The target is a phosphotyrosine protein phosphatase I domain-containing protein from unclassified Bdellovibrionales.

Target sequence: MKGILFLCVENHARSQMAEGLARHFLGHQNDIYSAGSKPAKRVHPMATAVMAEIGIDISGQYPKSIDTIDLSKIQLIVTLCADEECPKIPSKIRHERWAISDPSYNAKEQTNEQIRKFRKIRDSLRQLVLNLRAADQVW

Starting nanobody, numbered sequentially: EVQLQASGGGLVQAGGSLRLSCAASRSIAGSYLNGWYRQAPGKQRELVASIFRGGITLYPDSVKGRFAISRDNAENTVYLQMNSLKPEDTAVYYCNTELDEDNEFWGQGTQVTVSS

Structure prediction before any mutation:
Amino acid sequence: MKGILFLCVENHARSQMAEGLARHFLGHQNDIYSAGSKPAKRVHPMATAVMAEIGIDISGQYPKSIDTIDLSKIQLIVTLCADEECPKIPSKIRHERWAISDPSYNAKEQTNEQIRKFRKIRDSLRQLVLNLRAADQVW
Amino acid sequence: EVQLQASGGGLVQAGGSLRLSCAASRSIAGSYLNGWYRQAPGKQRELVASIFRGGITLYPDSVKGRFAISRDNAENTVYLQMNSLKPEDTAVYYCNTELDEDNEFWGQGTQVTVSS
Repeated sequence: MKGILFLCVENHARSQMAEGLARHFLGHQNDIYSAGSKPAKRVHPMATAVMAEIGIDISGQYPKSIDTIDLSKIQLIVTLCADEECPKIPSKIRHERWAISDPSYNAKEQTNEQIRKFRKIRDSLRQLVLNLRAADQVW
Repeated sequence: EVQLQASGGGLVQAGGSLRLSCAASRSIAGSYLNGWYRQAPGKQRELVASIFRGGITLYPDSVKGRFAISRDNAENTVYLQMNSLKPEDTAVYYCNTELDEDNEFWGQGTQVTVSS
């Protein structure tokens, strides 16, 4: 198994956390990428913080355009869009959809509610990444 | 624009304590978050403490229980209390302020060296 691409619109929260988790749990046997169709300026600081709580450092990661990814190296694309328009992907690359709401969508939330939402999404992504590892490269 | 000055680093023996300070040039009351990061030679910068608006703090497991971040809005200063220091904590420590999700500012680093 070679390349896995995690894809969302802004590449600043969901796909960054997924990249960090996948590098941690799958990085020994896989090349891990993330990208967005409209990348943000920086990784969302709450994503960095909740990932650090579980010992995974993503502070060196950065948002990037899907156009910078060499898709010939990618065997699996995972899209994380729930309510927004997903970037289109080549039909010949294996695709999984993990429909996860953007945790930064409601910027007017109280900080403690934002933290809870980021933690919940982090924990959901962790389980989904572990499920990929347990599937033992069937894709 | 917010200017940040980190200070309080130095040489300390393992098991010792240091308190880092990050003084801001303007009010940081109501900032979205303040953070402390560190970077050891040859390694990437990593987050070691965050304090969010409302006072909620988050830490990675490697420092949890040993490090404590706090903020003094009256003095426009963020602190990092580091206890039970280990040689693995040796790094340059940087602070930042995020006024909102789009406006971040960084201080220059302060060296912390922990001898065995």

All structures and binding effects here were computed, and none has been checked by experiment.

The first mutant combined I56L, L58K and Y59K in CDR2 and gave a large predicted loss. Originally, binder I56 lay against target N112 and I115, L58 covered target A49, V50 and E53, and Y59 grazed target A52 and E53. The mutant could not be placed reliably. A lysine on that largely nonpolar patch was a plausible cause, but the three effects could not be separated.

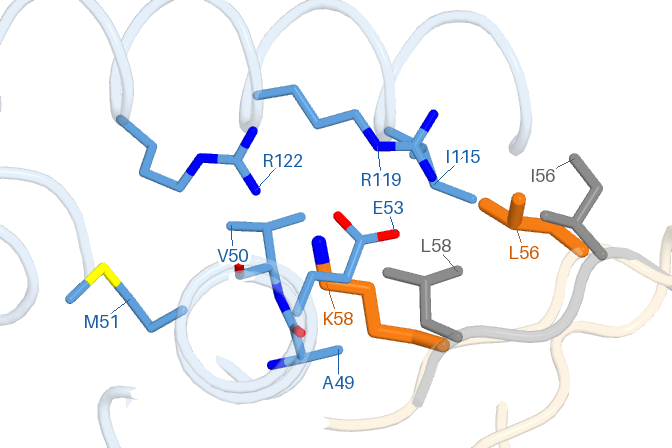
L58K and I56L overlaid on the earlier pose near target A49, V50, E53 and I115, with old side chains gray, new ones orange and target residues blue. Only one of the repeated predictions is pictured each time, with dashes for its possible hydrogen bonds; the text follows the consensus of the predictions, so the two can differ.

With L58E alone, predicted binding was much weaker than for the starting design, and no dependable pose emerged. Glutamate would bring a negative charge up to target E53 while removing the hydrophobic cover from target A49 and V50, a likely double penalty.

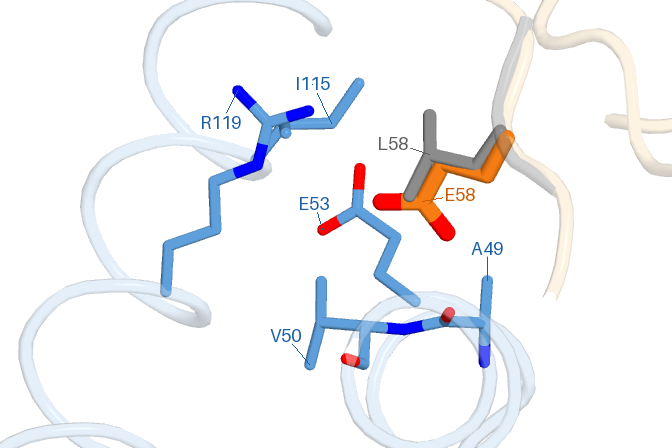
L58E overlaid on the earlier pose, beside target A49, V50 and E53.

Together, Y32F, L58F and E98Y were predicted to be severely damaging. In CDR1, Y32 had rested on target H44, P45 and M46 and hydrogen-bonded to target Q114. In CDR3, E98 had touched target P45 and formed a salt bridge with target R42. The replacements lacked the hydroxyl and charge for those polar bonds and added bulk at 58, but without a trustworthy pose the cause stayed open.

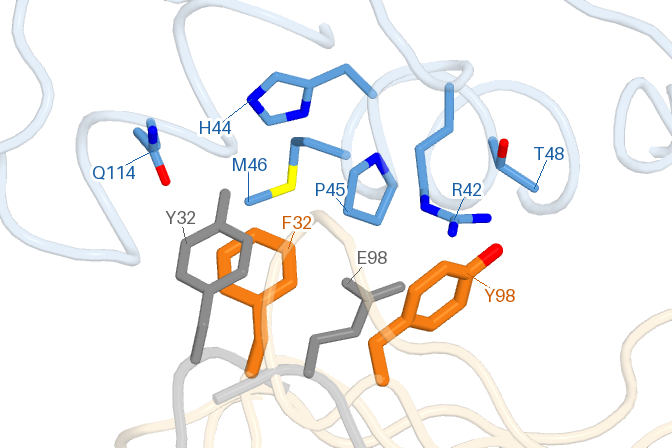
Y32F and E98Y with target R42, H44, P45 and Q114.

E104G in CDR3 produced a predicted gain and replaced the start as the working design. Glutamate had formed a salt bridge with target R42, which glycine only brushed. The framework contacts shifted too: L47 reached target A52 as P60 left it, R45 lost a backbone hydrogen bond to target S59, and E46 no longer sat near the like-charged target D57. Reduced repulsion or a more flexible loop may have outweighed the lost salt bridge.

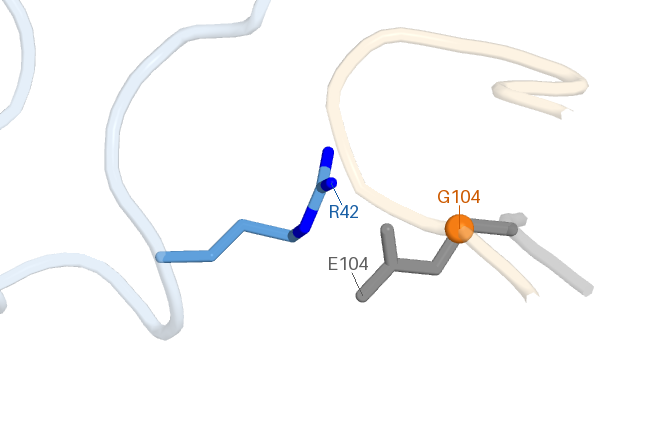
E104G beside target R42.

Predicted binding weakened when E98I was added to this design. Isoleucine kept the contact with target P45 but gave up the salt bridge to target R42. New framework contacts, E46 with target D57 and P60 with target A52, apparently did not make up for letting go of the arginine.

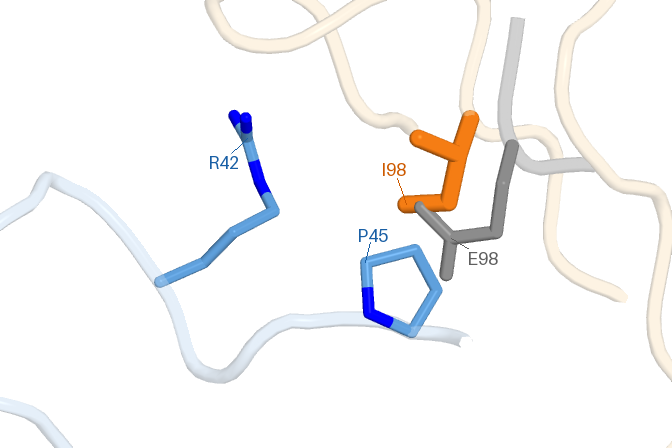
E98I with target R42 and P45.

L58F by itself brought a large predicted loss. Leucine had fitted against target A49 and E53, whereas the mutant had no convincing placement. Since phenylalanine is also hydrophobic, the likely problem was the size and shape of its ring against the target helix.

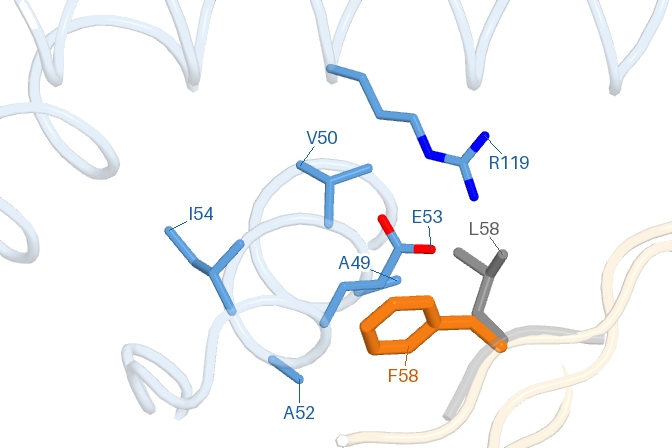
L58F overlaid on the earlier pose, near target A49, V50 and E53.

Y32L in CDR1 was predicted to be damaging. Tyrosine had leaned on target P45 and hydrogen-bonded to target Q114, while leucine only skimmed these residues and the nearby H44 and M46. The shorter side chain could not form that bond and probably filled the site less well.

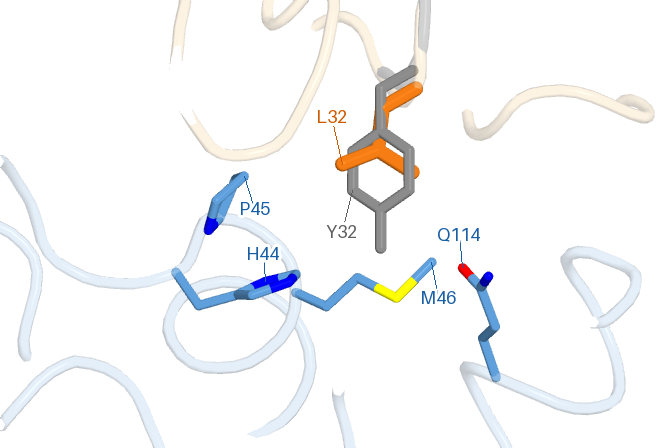
Y32L with target H44, P45, M46 and Q114.

The combination of F52I, E101R and N103V made predicted binding far weaker. In CDR2, F52 had spanned target M46, A49, T111 and I115. In CDR3, E101 had hydrogen-bonded to target R42 and H44, and N103 had grazed that same arginine. The mutant docked differently, with I52 on target I54, R101 on target H24 and V103 on target H28. This suggested that the original interface had lost its support, though no single mutation could be blamed.

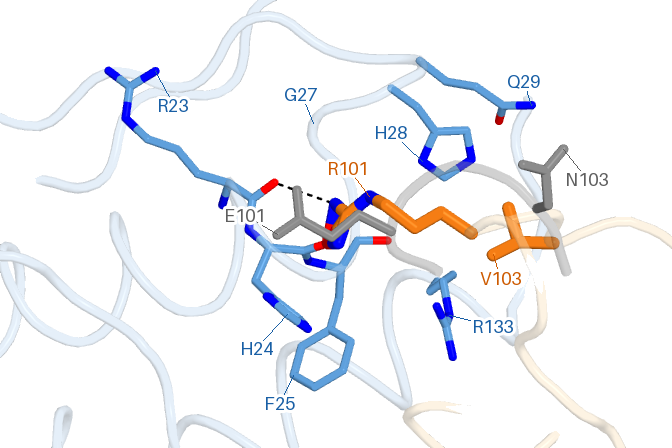
E101R and N103V near target H24 and H28, with the old binder overlaid on the new pose.

E101Y gave a predicted loss. Tyrosine still lay against target H44 and also reached target P45, but both the hydrogen bond to H44 and the backbone hydrogen bond to target R42 disappeared. Extra ring contact seemed a poor trade for those polar interactions.

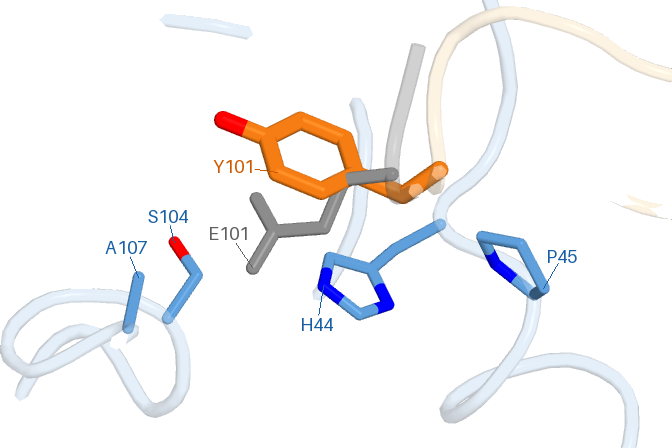
E101Y with target H44, P45, S104 and A107.

For D100Y in CDR3, the predicted loss was large. Aspartate had made only glancing contact with target R42, and tyrosine found no consistent partner, so the contacts did not explain the size of the effect. The aspartate may have helped shape the loop.

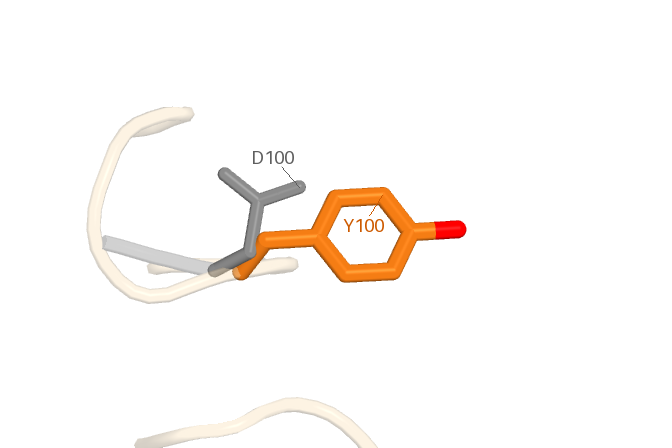
D100Y, with no target residue close enough to draw.

Y59K in CDR2, this time alone, weakened predicted binding. Tyrosine had just reached target E53, and lysine made no lasting target contact. Binder D100 gained a backbone hydrogen bond to target R42, but framework Y37 and L47 lost their contacts with target S59 and T48, respectively. The effect was probably indirect, through how the nanobody was seated.

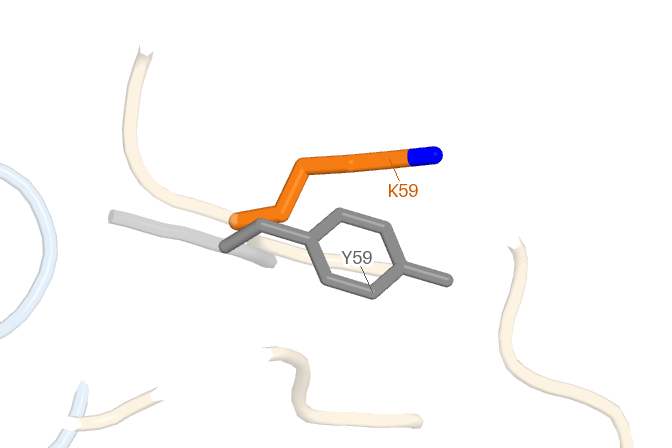
Y59K, with no target residue near enough to show.

R53Y in CDR2 was predicted to be tolerated, with essentially no change, and was not kept. Both residues made a backbone hydrogen bond to target T111, an interaction that apparently depended little on the side chain.

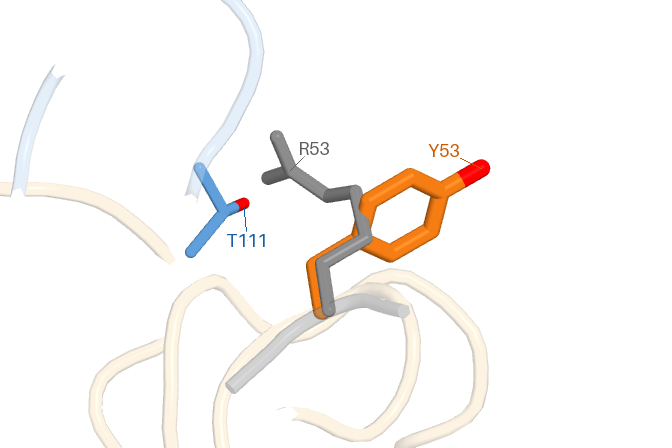
R53Y beside target T111.

E98W was predicted to be advantageous and entered the working design. The salt bridge to target R42 was gone, but tryptophan lay against both that arginine and target P45, whereas isoleucine had reached only the proline. A broad indole can pair well with an arginine side chain and a proline ring, which may explain why it could replace the charge.

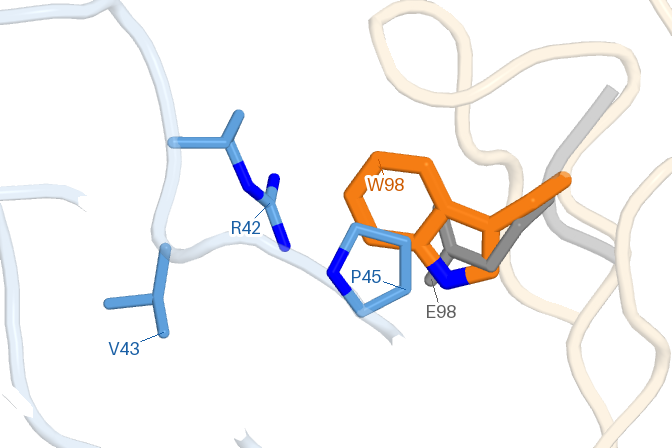
E98W with target R42, V43 and P45.

From there, W98D caused a large predicted loss and left the binding mode uncertain. Aspartate lacked the surface that had covered target R42 and P45. Being shorter than the original glutamate, it may also have been unable to restore the salt bridge.

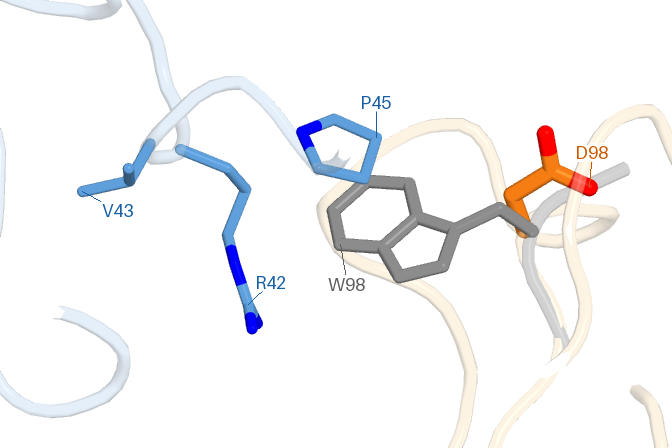
W98D overlaid on the earlier pose, near target R42, V43 and P45.

F52S was predicted to be highly damaging, and no reliable complex emerged. Phenylalanine had bridged two target helices, touching M46 and A49 on one and T111 and I115 on the other. A small polar serine would presumably leave that mostly hydrophobic space empty.

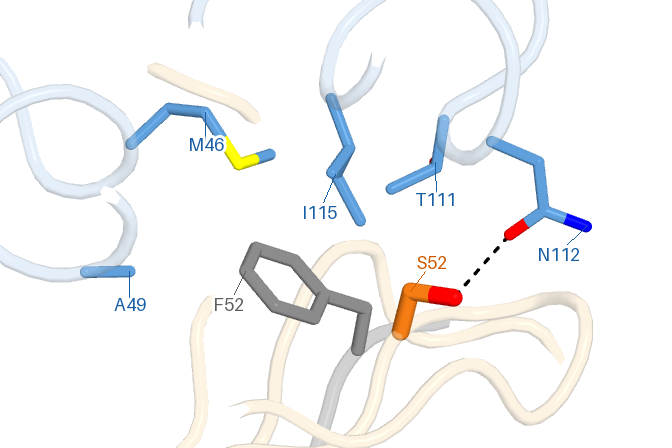
F52S with target M46, A49, T111 and I115.

Predicted binding was also much weaker with F52L. Leucine retained target M46, T111 and I115 but missed A49. Binder R53 lost its backbone hydrogen bond to target T111 and binder I56 lost contact with the same residue, although Y32 picked up target M46. The full ring seemed to matter both for filling the site and for positioning its neighbors.

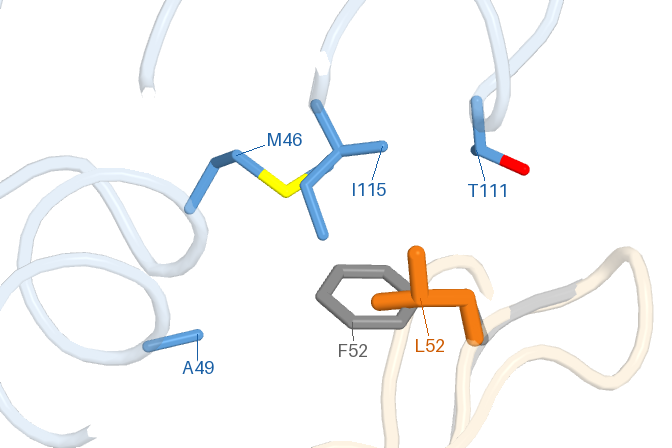
F52L with target M46, A49, T111 and I115.

The mutant carrying L33M, R53Q and D102Y showed a predicted gain, and all three mutations joined the working design. In CDR1, M33 only brushed target P45, where leucine had sat more snugly. Q53 preserved the backbone hydrogen bond to target T111. In CDR3, Y102 settled against target H12, whereas aspartate had no regular partner. Elsewhere, L47 gained a backbone hydrogen bond to target D57 and F52 lost target I115. The new aromatic contact was a plausible contributor, but D102Y was never tested alone.

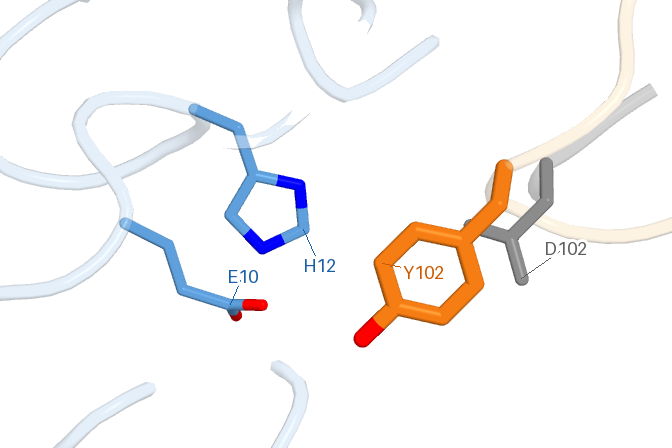
D102Y with target E10 and H12.

The reversion Q53R left predicted binding about the same, so glutamine stayed. Arginine kept the backbone hydrogen bond to target T111 and added a hydrogen bond to target Y105, without evident benefit. This implied that the preceding gain came mainly from L33M, D102Y or both.

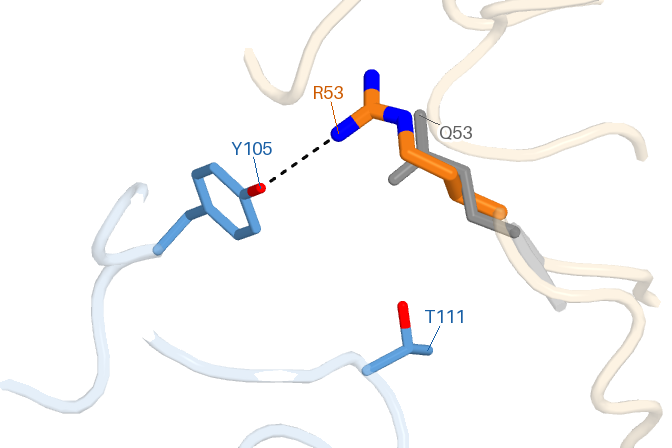
Q53R with target Y105 and T111.

The best design overall carried L33M, R53Q, E98W, D102Y and E104G, and its predicted binding was far stronger than that of the starting nanobody.

Final sequence: EVQLQASGGGLVQAGGSLRLSCAASRSIAGSYMNGWYRQAPGKQRELVASIFQGGITLYPDSVKGRFAISRDNAENTVYLQMNSLKPEDTAVYYCNTWLDEYNGFWGQGTQVTVSS

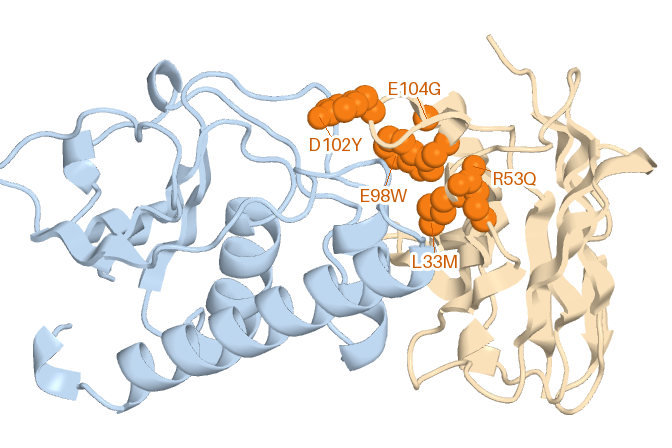
The final complex, with the target pale blue, the binder pale orange and the mutated side chains as orange spheres.

For this target, the predictions favored a closely fitted hydrophobic CDR2: phenylalanine at 52 against target M46, A49 and T111, and leucine at 58 against target A49, V50, E53 and I115. Binder I56 and framework L47 extended that surface. Around target R42, H44 and P45, they favored a broad tryptophan at 98, a glutamate at 101 to hydrogen-bond with target H44, and a tyrosine at 32 long enough to bond with target Q114. Glycine was preferred to glutamate at 104, and tyrosine at 102 against target H12 was promising, while position 53 accepted arginine, tyrosine or glutamine.

The changes to avoid, by these predictions, were smaller residues at 52, charge or an aromatic ring at 58, and replacements at 98 that no longer engaged target R42 or at 32 and 101 that gave up hydrogen bonds. Binder Y59 and D100 were also worth keeping, since replacing either weakened predicted binding despite how little they touched the target.